Side-chain changes in a minibinder against a betaproteobacterial esterase

Let us begin with a phenylalanine. It sits in a loop of our target, an esterase from Betaproteobacteria, and a helix of our 79-residue minibinder lies against it, making both nonpolar contacts and a hydrogen bond to its backbone. Every structure and every effect on binding here is computed, not measured.

The target sequence: MPDQLACNAAADRLIYLHGFRSSPASFKASLMRSCFTEAAMADRFCCPQLPMSPKASLALIDALYKPTARDVFVGSSLGGLYAHWLAERYGSRCVLLNPAIYPARKLATYIGPVKAYHDDKDLQWTENDVQELISIESVAITDPDRYLLVAATGDELIDWRDMTARYANTQQIIVEGSDHALSCFAQYLHQVLAFAGFHEALPT

The starting binder: HLTEAELNLLALIKIGAEYVPDLSKEEVLQMFFEGSLGEMTEFFAKMAKDNGLAPIERMAILDTLEDSFDQLQEILAKR

In silico complex, binder last:
Amino acid sequence: MPDQLACNAAADRLIYLHGFRSSPASFKASLMRSCFTEAAMADRFCCPQLPMSPKASLALIDALYKPTARDVFVGSSLGGLYAHWLAERYGSRCVLLNPAIYPARKLATYIGPVKAYHDDKDLQWTENDVQELISIESVAITDPDRYLLVAATGDELIDWRDMTARYANTQQIIVEGSDHALSCFAQYLHQVLAFAGFHEALPT
Amino acid sequence: HLTEAELNLLALIKIGAEYVPDLSKEEVLQMFFEGSLGEMTEFFAKMAKDNGLAPIERMAILDTLEDSFDQLQEILAKR
């Protein structure tokens, strides 16, 4: 593990990548949005609704924001993989909240409709979606100092040991217990925002 | 008519009652009323795994729950 403290360099925008079938209403995104709003920095917090397709999600971020190395990505679950990929593409920092680790193989065990939480229609999880994950999931880690991992040992879906192994040389917060949602996130919000370069958004 | 959060609540109650023997929709609703996000995550994670739901389906359930939990608590507080 590097001996360096968390990076505190100021950032321009925080771009949040929510999990699969989640939305900008995410508990963790809402907590951070409130911090930015209360600090009069709401225009520097970005959390768009991501489409089902992995590549469409990544393309949307490029189209909406044209990210630079001065932006920071924060992602949860599948959005964590997206945050990693985007950080490598733009030379940005990222924070990974219970990130999906090589998810393509596990998610390929089922192809077909996934129950819609909106009750409108089931969305299709396709072989093409799996191929898109395969194309991005092995993305390199070129500078471990740009990464913060937040991993819950109680994550019911993703084994925290897979997370720590994938991000072995990065800064890590290993949360004893908790869950896949990282329901304890409020307790770590200060550390996440400080690493992301948003000391001004920290709650008092 | 119904908000996204209200639709999510109904869907999660239905799933919880469908897959857990002898657990009524009212009992699942009461769990939402009394429980934390962490407790509900554990409940749905165990339910989905025990009933053999695929990893993508499990991910969808857990991430939807995290997405909607605060809004669901607000809906329930109006009871």
């Amino acid at each position: 593990m590097p001996d360096q403290l968390a990076c505190n360099a100021a950032a321009d925008r925080l771009i949040y990548l929510h999990g699969f079938r989640s939305s900008p209403a995410s508990f963790k995104a809402s907590l951070m949005r409130s911090c930015f709003t209360e600090a009069a920095m709401a225009d520097r917090f970005c959390c768009p609704q991501l489409p089902m397709s992995p590549k469409a999600s990544l393309a949307l971020i490029d189209a909406l924001y044209k990210p630079t190395a001065r932006d920071v990505f924060v992602g949860s679950s599948l959005g964590g993989l997206y945050a990693h990929w985007l950080a490598e593409r733009y030379g940005s920092r990222c924070v990974l909240l219970n990130p999906a680790i090589y998810p393509a193989r596990k998610l390929a065990t089922y192809i077909g409709p996934v129950k819609a939480y909106h009750d409108d229609k089931d969305l299709q999880w396709t072989e093409n979606d799996v191929q898109e994950l395969i194309s991005i999931e092995s993305v390199a880690i070129t500078d471990p100092d740009r990464y913060l991992l937040v991993a819950a040992t109680g994550d019911e879906l993703i084994d925290w040991r897979d997370m720590t192994a994938r991000y072995a040389n990065t800064q890590q917060i290993i949360v004893e217990g908790s869950d896949h949602a990282l329901s304890c996130f409020a307790q770590y919000l200060h550390q996440v925002l400080a690493f992301a370069g948003f000391h001004e958004a920290l709650p008092t | 008519h119904l908000t996204e959060a209200e639709l999510n609540l109904l869907a999660l109650i239905k799933i919880g009652a469908e897959y857990v023997p002898d657990l009524s929709k009212e009992e699942v609703l009461q769990m939402f009323f009394e429980g934390s996000l962490g407790e509900m995550t554990e409940f749905f994670a165990k339910m989905a795994k025990d009933n053999g739901l695929a990893p993508i389906e499990r991910m969808a359930i857990l991430d939807t729950l995290e997405d909607s939990f605060d809004q669901l608590q607000e809906i329930l507080a109006k009871r």

That phenylalanine is F20, and it meets I56, M59 and A60 of the binder's fourth helix. Further along this helix, the acidic D63, E66 and D67 form hydrogen bonds with the target stretch from F20 to K28, and D63 also reaches target H180. Binder helix 3 rests near target E156 and D179, and helix 1 near Y117 and H118. We compare each design with the best one so far, which we call the template.

Design 1. We make F69W, in helix 4, and the design ranks far worse than the start. Binder F69 has no steady contact with the target, and with tryptophan there, no reliable complex is predicted. The contacts do not explain the drop, and we keep the starting template.

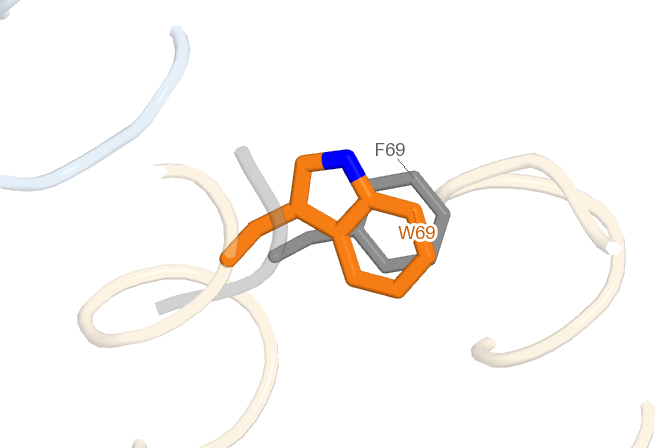
F69W, with the old side chain gray and the new one orange; target residues, blue in close-ups, are too distant to appear here. Only one of the repeated predictions is pictured each time, with dashes for its possible hydrogen bonds; the text follows the consensus of the predictions, so the two can differ.

Design 2. With T41I, in helix 3, computed binding goes down sharply. Binder T41 rests against target D179, whereas the variant cannot be placed with confidence. Perhaps a larger, wholly nonpolar side chain is a poor neighbor for that carboxylate. Threonine stays.

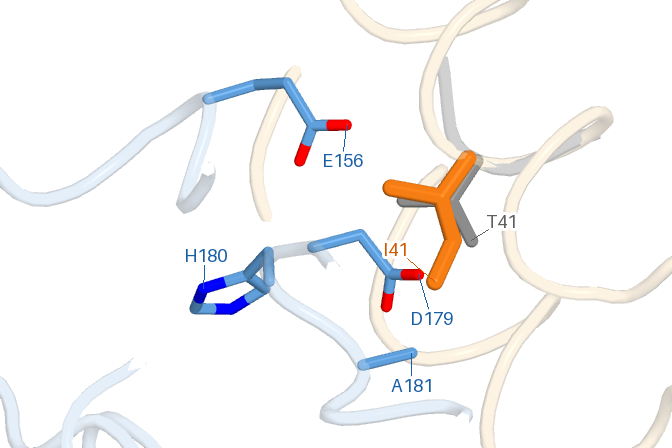
T41I laid onto the template's pose, with target E156, D179, H180 and A181.

Design 3. D70P, in helix 4, scores far above the template. The aspartate only grazes target F27, while proline packs against it. A nonpolar ring plausibly suits that aromatic surface better than a charge does, although proline may also act by reshaping the helix. This becomes our template.

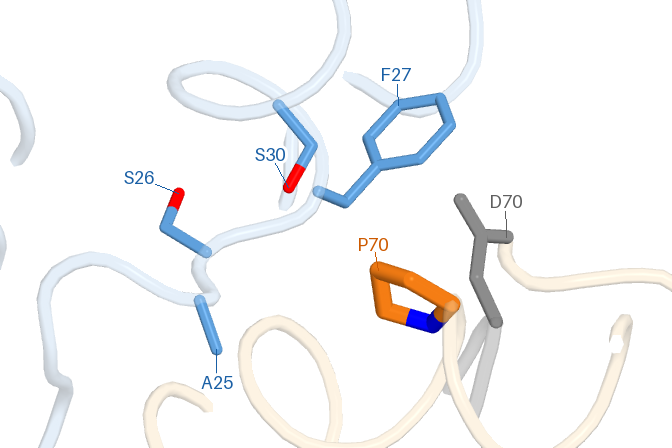
D70P beside target A25, S26, F27 and S30.

Design 4. D67E, also in helix 4, is strongly disfavored by the calculation. Binder D67 forms hydrogen bonds with the side chains of target S22 and S23 and with the backbone of S23 and S26. Glutamate keeps the charge but yields no dependable complex, which suggests that its extra carbon pushes the carboxylate out of register. We discard it.

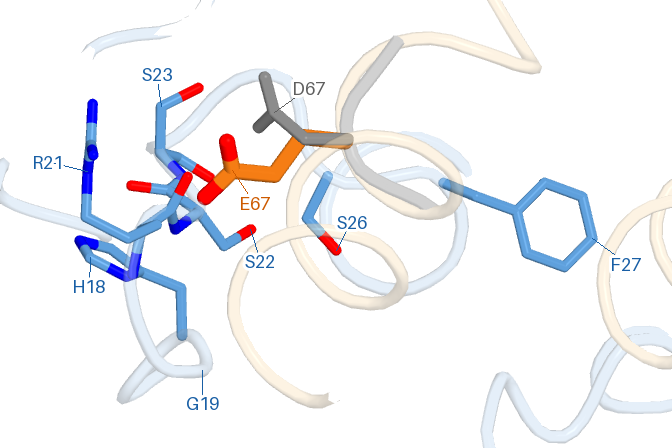
D67E overlaid on the template's pose, near target R21, S22, S23 and S26.

Design 5. Combining R58H/A60Y/L62H in helix 4 gives what is expected to be a much weaker binder. In the template, R58 donates a hydrogen bond to the backbone of target E156, A60 lies against F20 and R21, and L62 against H180. The variant has no trustworthy placement. Histidine may lack arginine's reach, or tyrosine may crowd the loop, but we cannot separate the changes, and none is kept.

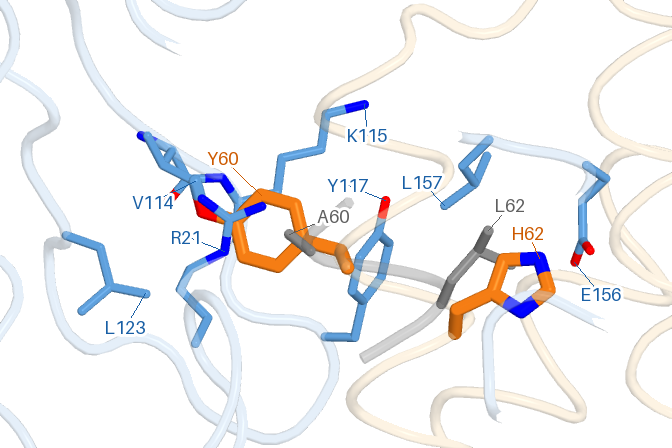
A60Y and L62H, with target residues including R21, V114, Y117, E156 and L157.

Design 6. D67A ranks far below the template. Alanine removes the carboxylate that bonds to the target's serine-rich stretch, and the prediction no longer settles on a binding mode. Those hydrogen bonds seem to matter in this template, so D67 remains.

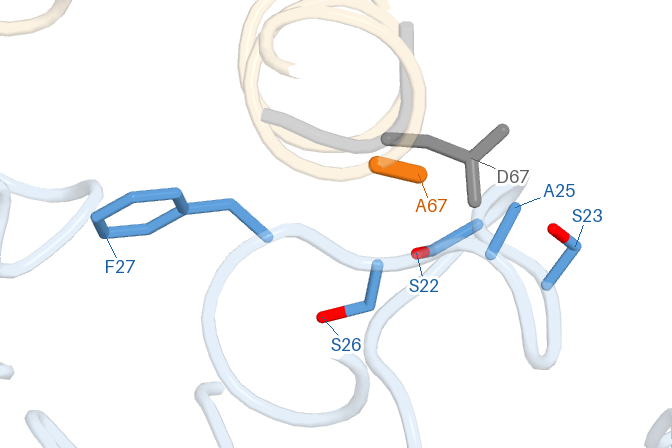
D67A placed on the template's pose, with target S22, S23, A25, S26 and F27.

Design 7. For A60I, computed binding falls a long way. Alanine touches target F20 and R21; isoleucine keeps R21 but trades F20 for V114 and Y117. Meanwhile binder D63 loses its hydrogen bond to target H180, and binder T64 its contact with Y117. The likely lesson is that extra bulk here displaces the helix, so new local contacts come at a cost elsewhere. We keep alanine.

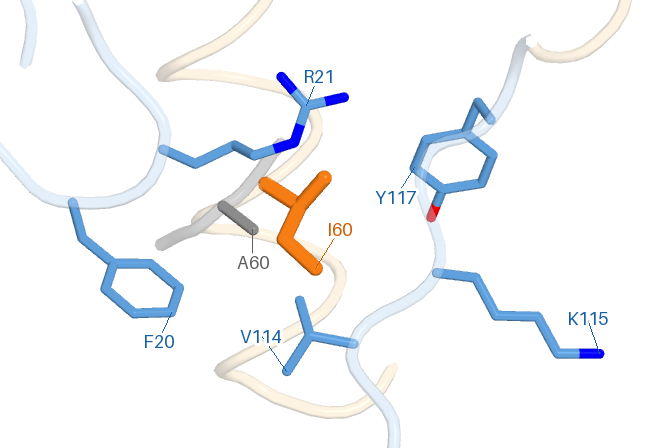
A60I among target F20, R21, V114, K115 and Y117.

Design 8. D67G scores far below the template. Glycine has no side chain to offer target S22 and S23, and no convincing complex emerges. Lost hydrogen bonds and a more flexible helix could both contribute. The template is unchanged.

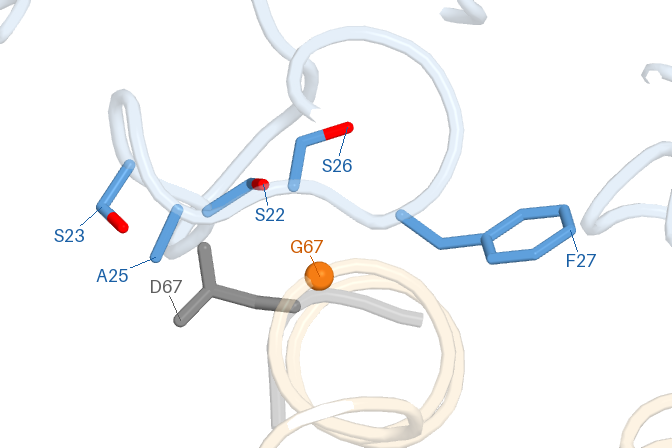
D67G superimposed on the template's pose, facing target S22, S23, A25, S26 and F27.

Design 9. F69W, now on the template carrying P70, ranks better. Where phenylalanine has no lasting contact, tryptophan just brushes target F27, and binder P70 gains a contact with S26. Only D70P separates this from design 1, so the effect of tryptophan depends on its neighbor, possibly because proline repositions this part of the helix. We carry W69 forward.

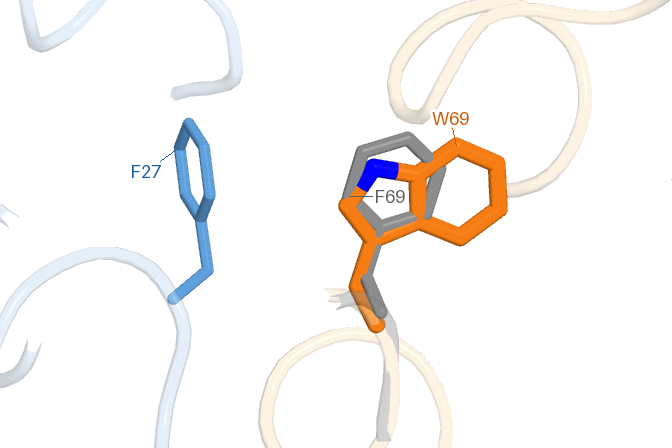
F69W next to target F27.

Design 10. The calculation heavily disfavors I56W/A60L/L62N, all in helix 4. Binder I56 nestles among target F20, L107, Y110, V114 and W125, with A60 against F20 and R21, and L62 against H180. The variant cannot be positioned reliably. Tryptophan may overfill the hydrophobic pocket, leucine adds bulk at position 60, and asparagine gives up nonpolar surface, but no single change can be blamed. We drop them all.

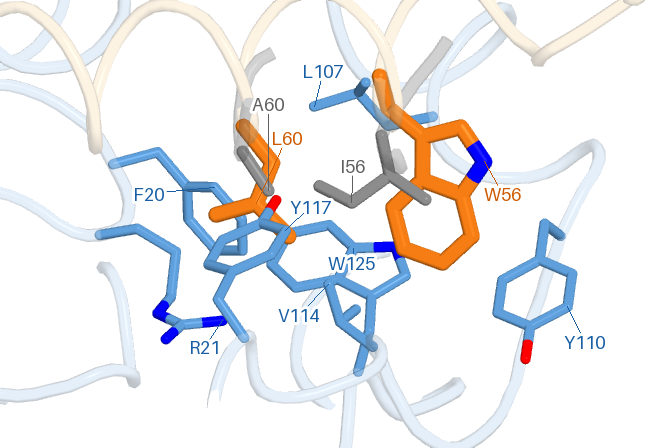
I56W and A60L laid onto the template's pose, with target F20, R21, L107, Y110, V114, Y117 and W125.

Design 11. With E66D, in helix 4, we expect a far weaker binder. Binder E66 forms hydrogen bonds to the backbone of target F27 and K28, plus a salt bridge with K28. The aspartate variant has no well-defined binding mode, probably because the shorter side chain cannot span the same distance. Glutamate stays.

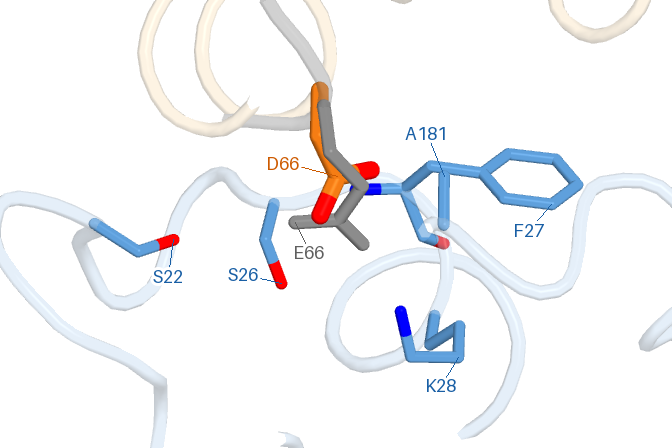
E66D with target S22, S26, F27, K28 and A181.

Design 12. A11Y, in helix 1, sends computed binding up. Alanine touches only target Y117, whereas tyrosine extends along K115, A116 and Y117. Binder L7 also picks up Y117, while binder T64 loses it. Broader coverage of this loop may account for the gain, and Y11 joins the template.

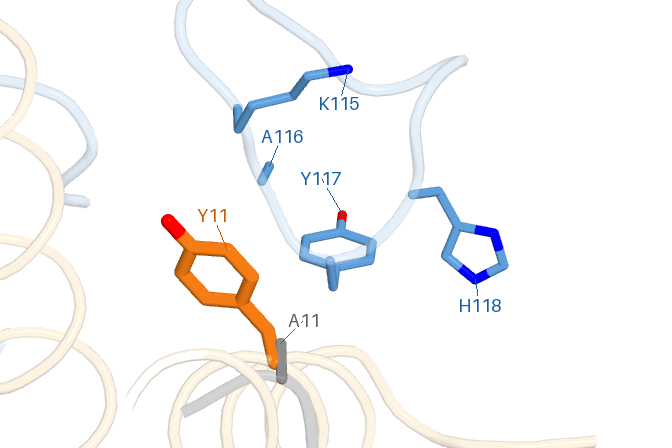
A11Y alongside target K115, A116, Y117 and H118.

Design 13. D67G, this time with W69 and Y11 present, ranks far worse. The aspartate's hydrogen bonds to target S22, S23 and S26 are again given up, and the binder's placement becomes uncertain. The added aromatic rings apparently do not compensate, so the template stands.

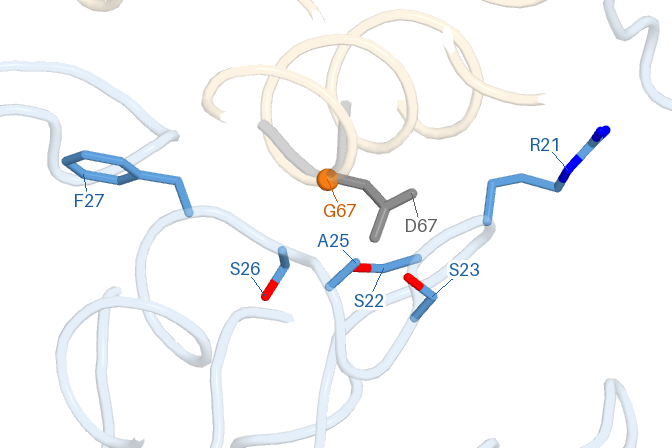
D67G overlaid on the template's pose, with target R21, S22, S23, A25, S26 and F27.

Design 14. L7K/E42K/D67G, spanning helices 1, 3 and 4, is favored by the calculation. Binder E42 hardly reaches target E156, a like charge, but K42 forms a salt bridge with it and a hydrogen bond to the backbone of S178. Binder K7 keeps H118 and lets go of Y117, while G67 bonds to S23 and S26 through its own backbone. Elsewhere in the binder, E66 gains a hydrogen bond to target S22, E57 and D63 gain contacts with Y110 and G19 respectively, and Y11 loses A116. The new charge pair and rearranged hydrogen bonds may offset the missing aspartate, though we cannot credit either lysine alone. All three changes enter the template.

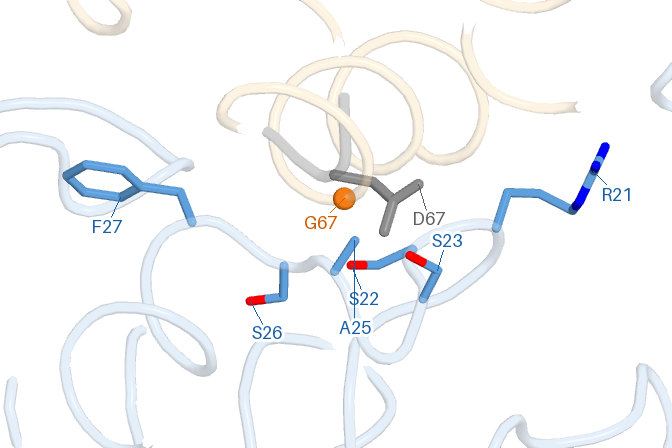
D67G near target R21, S22, S23, A25, S26 and F27.

Design 15. Y11A leaves computed binding about the same. In this template tyrosine contacts only target Y117, and alanine does so too. The wider coverage seen in design 12 is already gone, which may be why the ring is now dispensable. The template retains Y11.

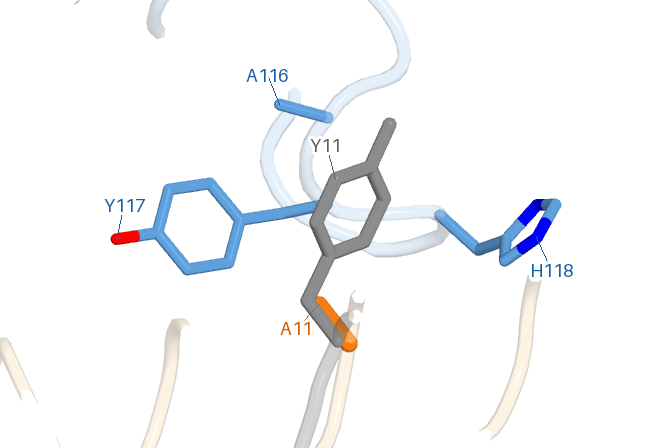
Y11A beside target A116, Y117 and H118.

Design 16. K42R ranks roughly level with the template. Arginine gives up lysine's bonds to target E156 and S178 for a salt bridge with D179, and binder L10 gains a contact with Y117. It appears that either positive side chain can find a partner on this acidic patch. We keep K42.

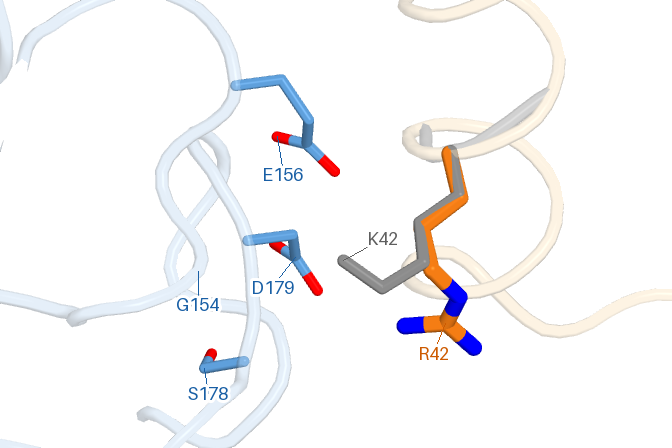
K42R with target G154, E156, S178 and D179.

The best overall is design 14, which carries L7K/A11Y/E42K/D67G/F69W/D70P. It ranks far better than the start, and its interface is predicted with confidence.

Its sequence: HLTEAEKNLLYLIKIGAEYVPDLSKEEVLQMFFEGSLGEMTKFFAKMAKDNGLAPIERMAILDTLEGSWPQLQEILAKR

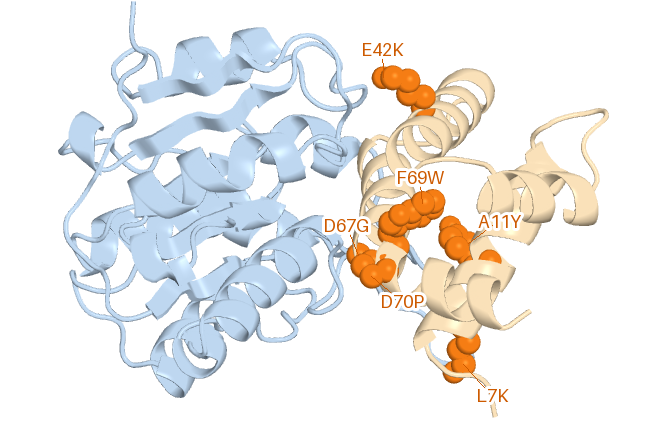
The whole final complex, with the target pale blue, the binder pale orange and the side chains that differ from the start as orange spheres.

So what does this target want from a binder? The predictions favor an interface carried by helix 4, with nonpolar I56 and M59 in the pocket around target F20 and a small alanine at position 60. They favor D63 reaching target H180 and the F20 backbone, and a full-length glutamate at 66 reaching K28. Beside target F27 they favor proline at 70, and tryptophan at 69 once that proline is present. On helix 3, lysine and arginine at 42 serve about equally near target E156 and D179, while tyrosine at binder position 11 helps in one setting and is optional in another.

The predictions argue against added bulk at binder position 60, isoleucine at 41 and a shorter acid at 66. At 67 they prefer aspartate to every replacement tried alone, and favor glycine only in the company of L7K/E42K, so we should judge each side chain together with the rest of the binder.